Q: What is the target, and where does the binder sit?

A: It is SigW, an RNA polymerase sigma factor from Eubacteriales. A 74-residue minibinder lays its second and third helices against a mostly helical site of nonpolar, polar and charged residues. All structures and outcomes here come from computation, not from experiment.

Q: The target sequence is: MEEQEFIKKLKTKDENAFIYMVDLYKKRILSLCCSYTTDYYEAEDLSQEVFISVFNNIDKFREDCSFSTYLYKITTSKCIDYTRKRSIKNFLTGLFTFSKESEQDIDEQNFIRQSIQSLPLNLKTPLVLYYYIGLTQKEIANVLNLPLKTVEGRIYRAKNKLKNIIETEVHFYAKQKR

The starting binder is: MRPVDYQKQEFREFLKEELPGVKTPAEADDFFFKMIFKAYMLLLDLREATNSEEQYQEFQEFFLEQFLAFLESQ

Predicted structure:
């Protein structure tokens, strides 16, 4: 299905076009959401919010970028908002101790995910878009509405930080394996 | 085959296809991150295929062995 025909059907609220979109992008969007959430079920909920938001707002898409770029703009916006809201909620909950959210950061068997998640938000987002989604730095600048030089600098710093984290884990693993 | 066996095989195929093209230090630096993100994707696929904590741990140990081998070859 050509992209223009696909977008046209989405704009008419075609259910089959919506299902096609979800099938095409679910893995990538879910993986992005997993970089920002504490558990897999939260990532699933966040990804569903992304797709519902696209479906409800597709008539506002001006087609001044590819559909995938539009989708990544919505996804990163929702992931960033989720992260900020969670931080505020965790702070308030810690003051009152009324609800015991999960104490675990990320599933402990997911050290790869934990390493990516531990990055500062402004470094994590461009890095995940670059390596996981495969966007160029110019495309990332468009998605995030940032100067290209800012994206370049953030990817550079993100790579160095992640490299240090992963090399530390690999080094400890090698010592234990003798 | 268990779900983790498919993910390990997929990672081995990724290495077989991509590693021969890694010739320069810049390409090796970039490949360092490609390996991490490929493993991330495969771990998420494994999560969809099974709830087995044992299989998650097995895949992560497999990845660390492959990653260590890559680092030592550089």
């Amino acid at each position: 299905m050509e992209e223009q025909e696909f977008i046209k059907k989405l704009k008419t609220k075609d259910e089959n076009a919506f299902i096609y979109m979800v099938d095409l992008y679910k893995k990538r969007i879910l993986s992005l959401c997993c970089s920002y959430t504490t558990d897999y079920y939260e990532a699933e909920d966040l990804s569903q919010e992304v797709f519902i938001s696209v479906f409800n707002n597709i008539d506002k898409f001006r087609e001044d970028c590819s559909f995938s770029t539009y989708l990544y703009k919505i996804t990163t916006s929702k992931c960033i908002d989720y992260t900020r809201k969670r931080s505020i909620k965790n702070f308030l909950t810690g003051l009152f101790t009324f609800s015991k959210e999960s104490e675990q950061d990320i599933d402990e068997q997911n050290f790869i995910r934990q390493s990516i998640q531990s990055l500062p938000l402004n470094l994590k987002t461009p890095l995940v878009l670059y390596y996981y989604i495969g966007l160029t730095q110019k495309e990332i600048a468009n998605v995030l509405n940032l100067p290209l030089k800012t994206v370049e600098g953030r990817i550079y710093r993100a790579k160095n930080k992640l490299k240090n984290i992963i090399e530390t884990e690999v080094h400890f693993y090698a010592k234990q394996k003798r | 085959m268990r779900p983790v066996d498919y993910q390990k095989q997929e990672f081995r195929e990724f290495l077989k296809e991509e590693l021969p093209g890694v010739k320069t230090p810049a390409e090796a630096d970039d490949f360092f991150f490609k390996m991490i993100f490929k493993a991330y994707m495969l771990l998420l696929d494994l999560r969809e295929a099974t709830n087995s904590e044992e299989q998650y741990q097995e895949f992560q140990e497999f990845f660390l062995e492959q990653f260590l081998a890559f680092l030592e070859s550089q």

The first trial is F37L, in binder helix 2. What happens?

A: Phe37 lies against the target's Ile116, Leu127, Val128, Tyr131, Tyr132 and Leu162. With leucine, the design is far less likely to bind, by the model. No reliable pose emerges; the smaller side chain probably cannot fill this broad hydrophobic pocket.

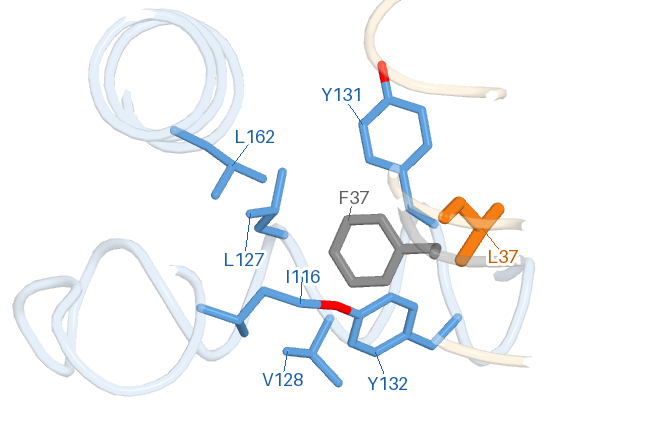
F37L beside target Ile116, Leu127, Tyr131 and Tyr132, with the old side chain gray, the new one orange and target residues blue. The close-ups each come from a single predicted structure, whose polar contacts are dashed; the text goes by what most predictions agree on, which may be fewer bonds.

Q: What about L64I, in helix 3?

A: Leu64 touches the target's Phe111, Val170 and Tyr173. The model makes this variant less likely to bind and cannot place it with confidence. Isoleucine branches next to the backbone, which may fit awkwardly here.

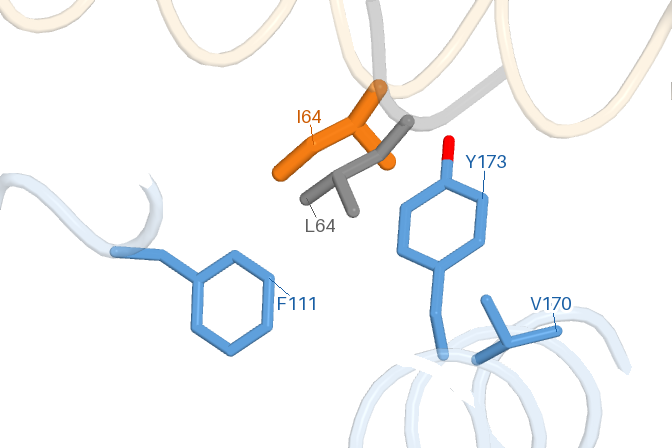
L64I with target Phe111, Val170 and Tyr173.

Q: And F67A, a turn further along?

A: Phe67 rests on the target's Ile166 and Val170. Binding is predicted to be far more likely, so this becomes the parent, the design that later mutations build on. Ala67 only grazes Val170, while the binder's Phe63 now reaches Ile166, though contacts with target Lys27 and Tyr40 are lost elsewhere. Removing the ring may relieve crowding and let the helix settle.

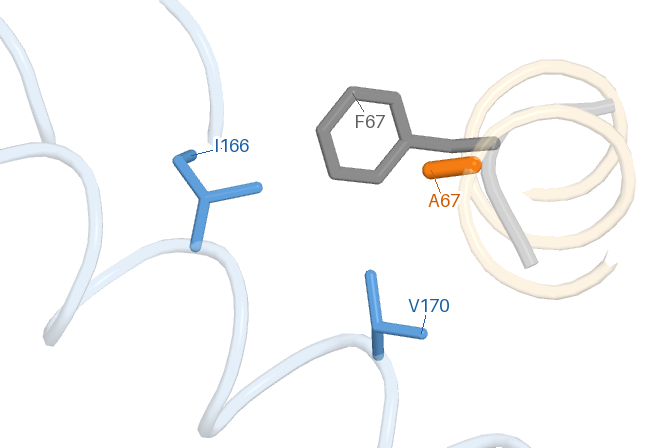
F67A with target Ile166 and Val170.

Q: What does L43F do to that parent?

A: Leu43, in helix 2, meets the target's Asn110 and Ile112. By the model, the variant is far less likely to bind. Phe43 keeps Asn110 but loses Ile112, suggesting that a rigid ring cannot tuck in where leucine does.

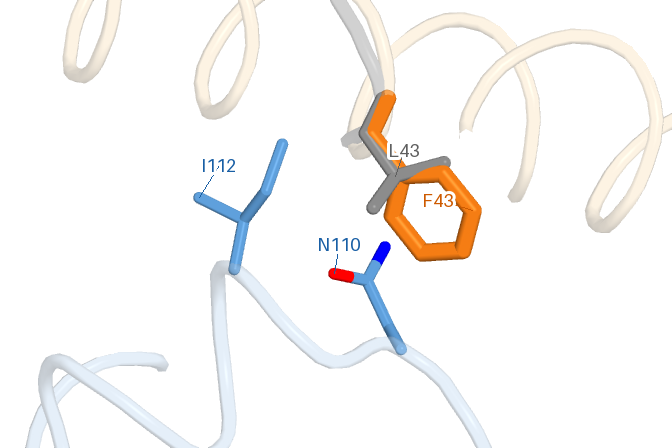
L43F with target Asn110 and Ile112.

Q: How does F33Y fare?

A: Phe33, in helix 2, sits among the target's Tyr131, Lys159, Leu162 and Lys163. Adding the hydroxyl makes binding far less likely in the model. Tyr33 gains a hydrogen bond to the Lys159 backbone but loses Leu162, so accommodating the polar group may pull the ring off its hydrophobic seat.

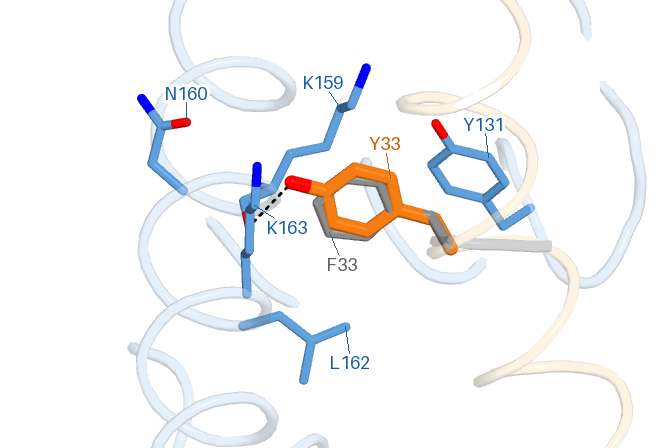
F33Y with target Tyr131, Lys159, Leu162 and Lys163.

Q: M41L/R47F changes two positions in helix 2. What follows?

A: Met41 touches the target's Tyr132, and Arg47 just brushes its Asp107 and Asn110. The predicted chance of binding is about the same, and the parent stays. Leu41 keeps the Tyr132 contact and Phe47 leans on Asn110, apparently adding little.

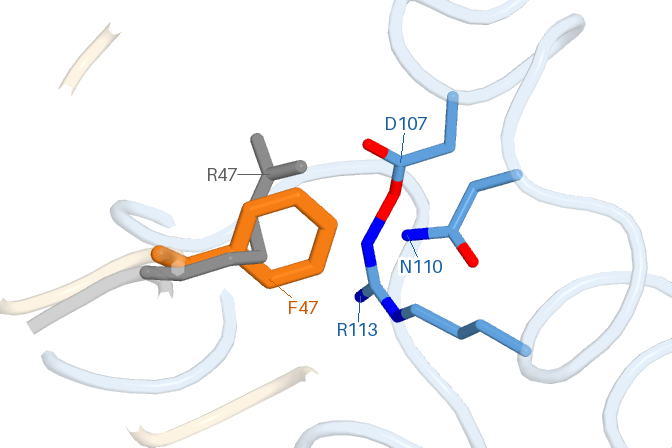
R47F with target Asp107, Asn110 and Arg113.

Q: And I36N/E53I?

A: Ile36, in helix 2, contacts the target's Leu162 and Ile166; Glu53, in helix 3, has no lasting partner. This pair is far less likely to bind, by the model. Asn36 keeps only Ile166, Ile53 reaches target Ile106 and Gln109, and the binder's Phe63 loses Ile166. A polar amide in a hydrophobic patch is a plausible cause, but the two mutations are not separated.

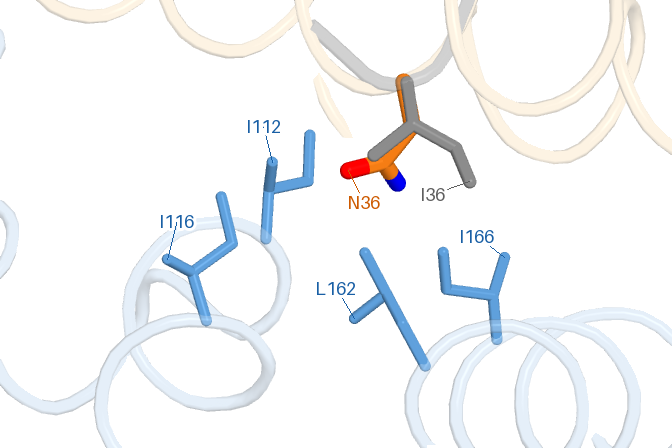
I36N with target Ile112, Ile116, Leu162 and Ile166.

Q: What comes of L44M?

A: Leu44, in helix 2, lies on the target's Ser31 and Cys34. The model finds binding about equally likely, so leucine stays. Met44 holds only Cys34, and another flexible nonpolar side chain seems to be tolerated.

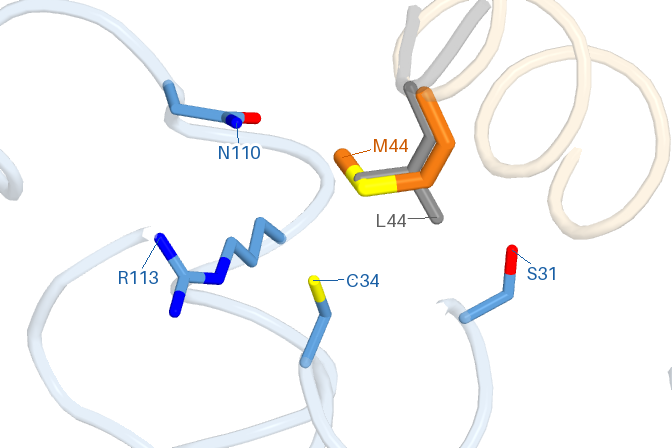
L44M with target Ser31 and Cys34.

Q: Back at position 33, what about F33W?

A: The parent's Phe33 contacts target Tyr131, Lys159, Leu162 and Lys163. Tryptophan leaves the design far less likely to bind, by the model, with no dependable pose. Taken with F33Y, this suggests a snug pocket that accepts neither extra bulk nor added polarity.

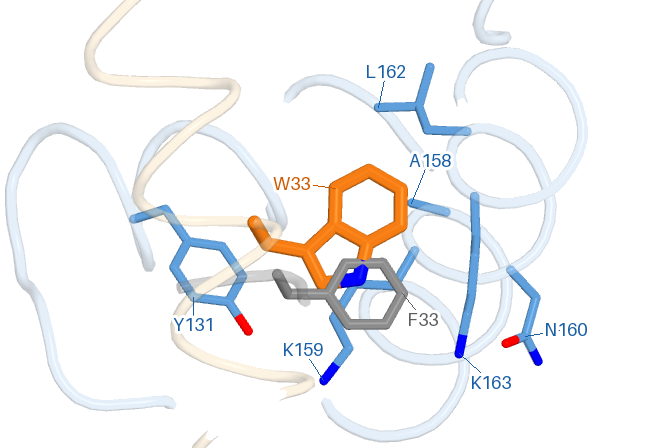
F33W with target Tyr131, Lys159, Leu162 and Lys163.

Q: What does F63V do?

A: Phe63, in helix 3, spans the target's Phe111, Ile112 and Ile166. Binding becomes far less likely in the prediction. Val63 reaches only Ile112, and the binder's Phe32 and Ile36 lose target Glu167 and Leu162, respectively. Valine is probably too short to bridge these target helices.

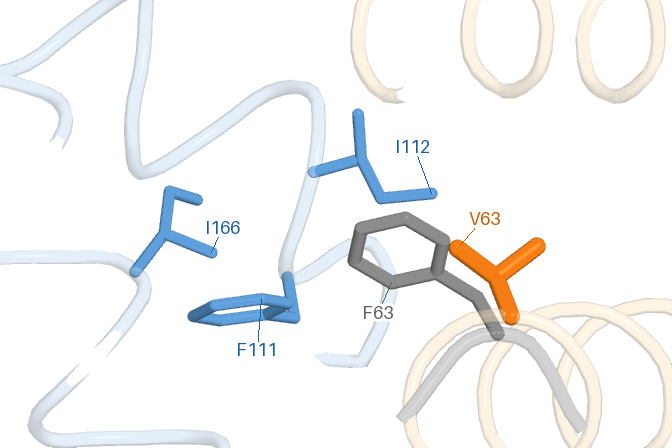
F63V with target Phe111, Ile112 and Ile166.

Q: And E53A/F63Y?

A: Glu53 has no stable contact, while Phe63 touches target Phe111, Ile112 and Ile166. The variant is more likely to bind, by the model, and becomes the parent. Tyr63 keeps those partners, Ala53 meets target Ile106, and the binder's Arg47 regains target Tyr40. Shedding a negative charge near target Asp107 may help, though neither mutation can be credited alone.

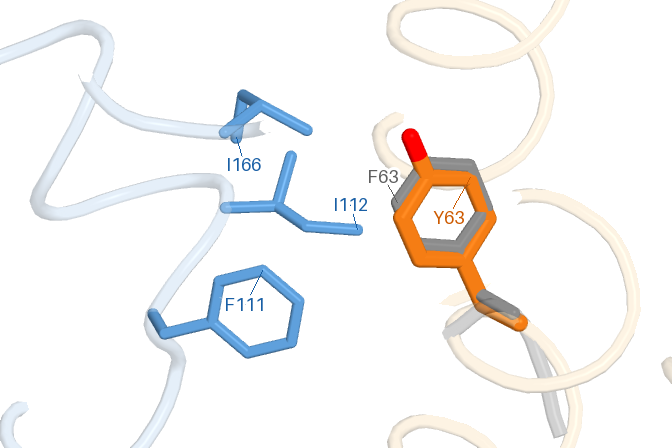
F63Y with target Phe111, Ile112 and Ile166.

Q: The binder has its own Tyr40, in helix 2. What happens with Y40F?

A: That tyrosine hydrogen-bonds to the target's Ser31 and Ser35 and lies against Ile112, Arg113 and Ile116. The modelled likelihood of binding hardly moves, and the parent is kept. Phe40 loses the hydrogen bonds, retains the packing and adds target Cys34, so the hydroxyl appears dispensable.

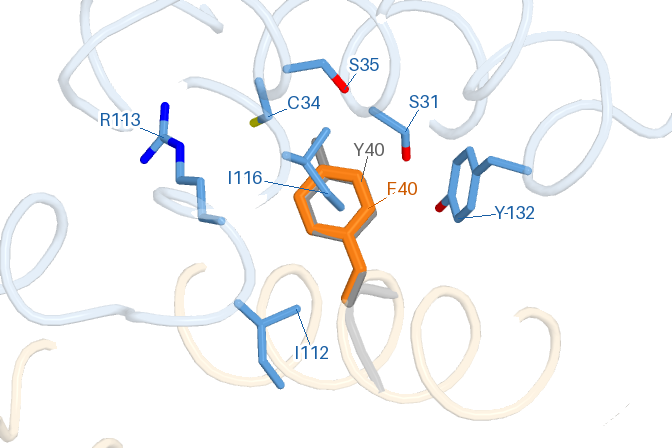
Y40F with target Ser31, Cys34, Ser35, Ile112, Arg113 and Ile116.

Q: How about D29S/D45G?

A: From opposite ends of helix 2, Asp29 forms salt bridges with target Lys159 and Lys163, and Asp45 with target Lys27. The model makes this design far less likely to bind. Neither replacement holds a steady contact, and the binder's Lys34 loses target Tyr131. Lost charge pairing probably matters, and glycine may also loosen the helix, but each mutation's share is unknown.

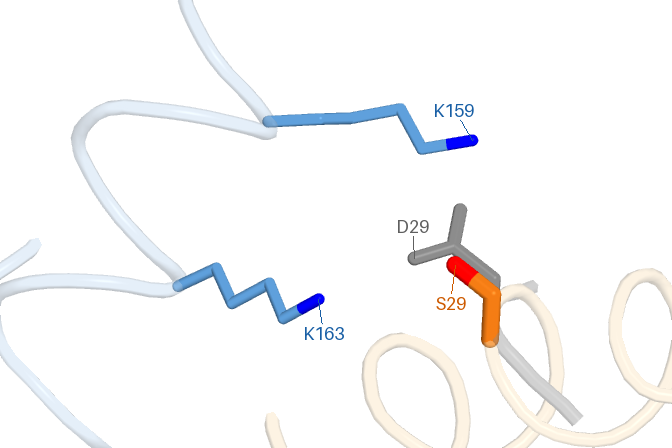
D29S with target Lys159 and Lys163.

Q: What about K34L, in the same helix?

A: Lys34 rests against the target's Tyr131. The variant is about as likely to bind as the parent, by the model, and is not carried forward. Leu34 makes the same contact, which suggests that it depends on the carbon chain more than the charge.

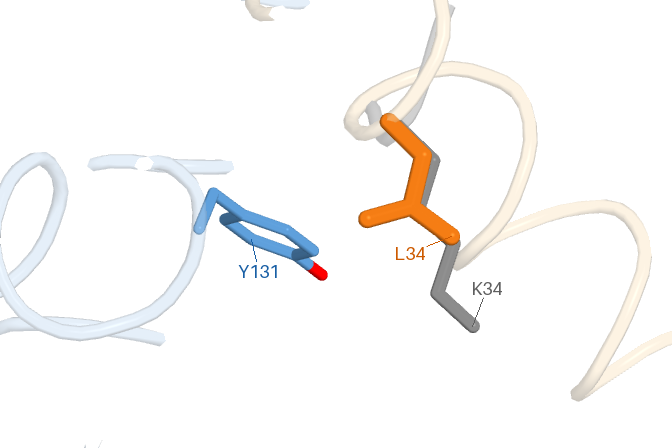
K34L with target Tyr131.

Q: And L64S?

A: In this parent, Leu64 touches target Phe111, Glu169, Val170 and Tyr173. Predicted binding is essentially unchanged, so leucine remains. Ser64 keeps Val170 and Tyr173, while the binder's Glu65 loses Tyr173 and its Leu68 loses Val170. The contacts do not explain this tolerance. Isoleucine's earlier problem may be shape, although that trial has a different parent.

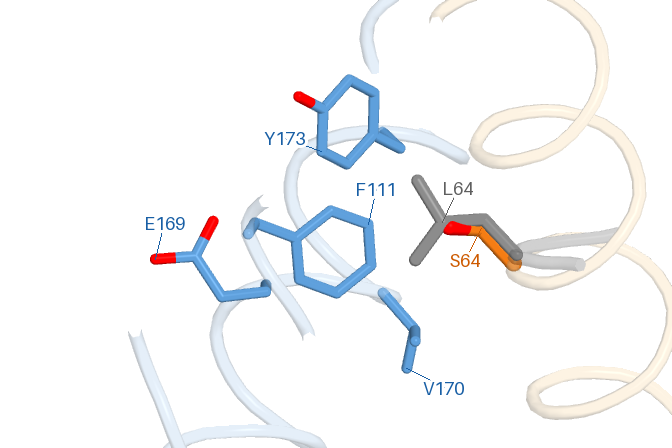
L64S with target Phe111, Glu169, Val170 and Tyr173.

Q: What does R47N/A53L give?

A: Arg47 lies on target Tyr40 and pairs with target Asp107; Ala53 touches target Ile106. Binding is about as likely as before in the model, and the parent stands. Asn47 makes only glancing contacts, and Leu53 shifts to target Gln109. That salt bridge seems inessential, unless the two mutations offset each other.

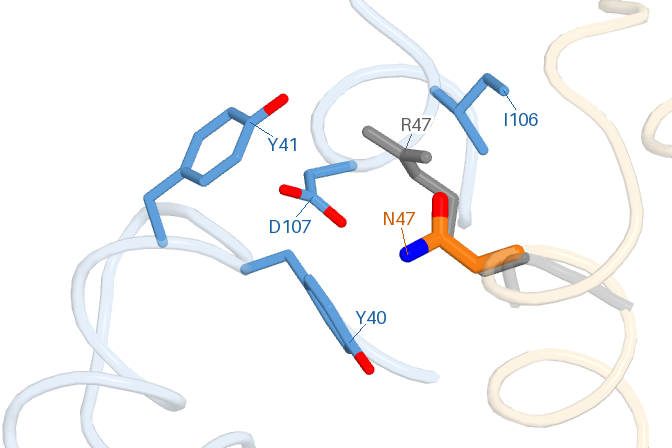
R47N with target Tyr40, Ile106 and Asp107.

Q: How does Y63F/E72K, in helix 3, compare?

A: Tyr63 contacts target Phe111, Ile112 and Ile166, and Glu72 forms a salt bridge with target Arg178. The model sees little difference in the chance of binding, so neither mutation is kept. Phe63 has the same partners, while Lys72 finds no steady one. The ring at 63 probably matters more than its hydroxyl.

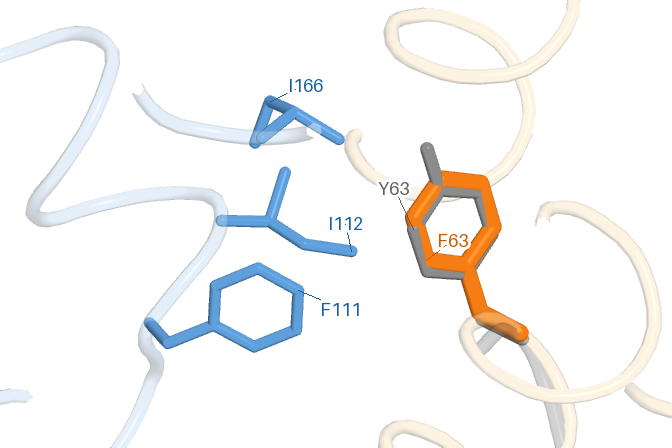
Y63F with target Phe111, Ile112 and Ile166.

Q: And Y40Q?

A: The binder's Tyr40 hydrogen-bonds to target Ser31 and Ser35 and touches Ile112, Arg113 and Ile116. With glutamine, the design is more likely to bind, by the model, and becomes the parent. Gln40 keeps the packing, adds target Tyr132 and trades the serine bonds for one to Asn110, in a target loop. Since phenylalanine changes little, the gain plausibly comes from a slimmer side chain with a new polar partner.

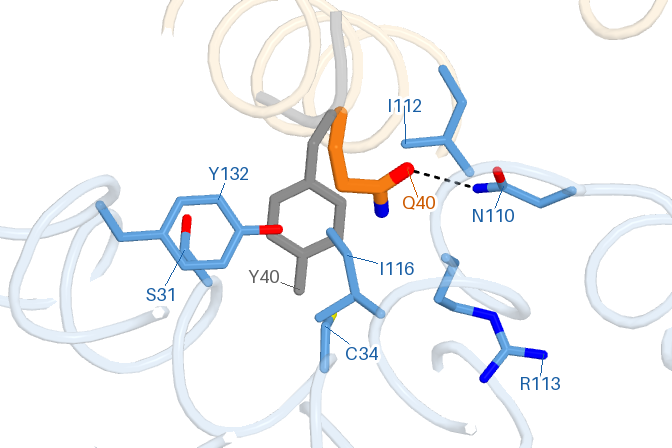
Y40Q with target Asn110, Ile112, Arg113, Ile116 and Tyr132.

Q: Which design is best overall?

A: The one carrying Y40Q/E53A/F63Y/F67A. By the model, it is far more likely to bind than the start, and its interface is predicted with confidence. Its sequence is: MRPVDYQKQEFREFLKEELPGVKTPAEADDFFFKMIFKAQMLLLDLREATNSAEQYQEFQEFYLEQALAFLESQ

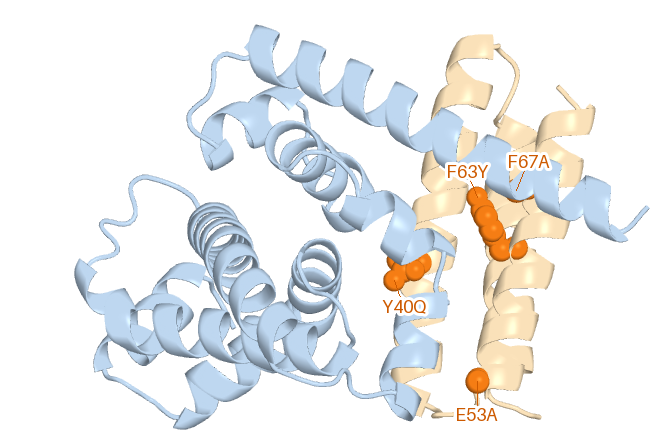
The whole final complex, with the target pale blue, the binder pale orange and side chains that differ from the start as orange spheres.

Q: So what does this target want from a binder?

A: The predictions favor a hydrophobic center on helix 2, with Phe33 and Phe37 against target Tyr131 and Leu162. Paired mutations also point to keeping Ile36 nonpolar and Asp29 and Asp45 facing the target's lysines. Leucine is preferred to phenylalanine at 43, and glutamine to either aromatic tried at 40. On helix 3, they favor an aromatic ring at 63, against target Phe111 and Ile112, and a small residue at 67; alanine at 53 is supported only together with Tyr63. Binder positions 34, 41, 44 and 47 tolerate the replacements tried.

The predictions argue against enlarging Phe33 or making it polar, shrinking the rings at 37 or 63, removing both aspartates, and placing isoleucine at 64 or a bulky ring at 67.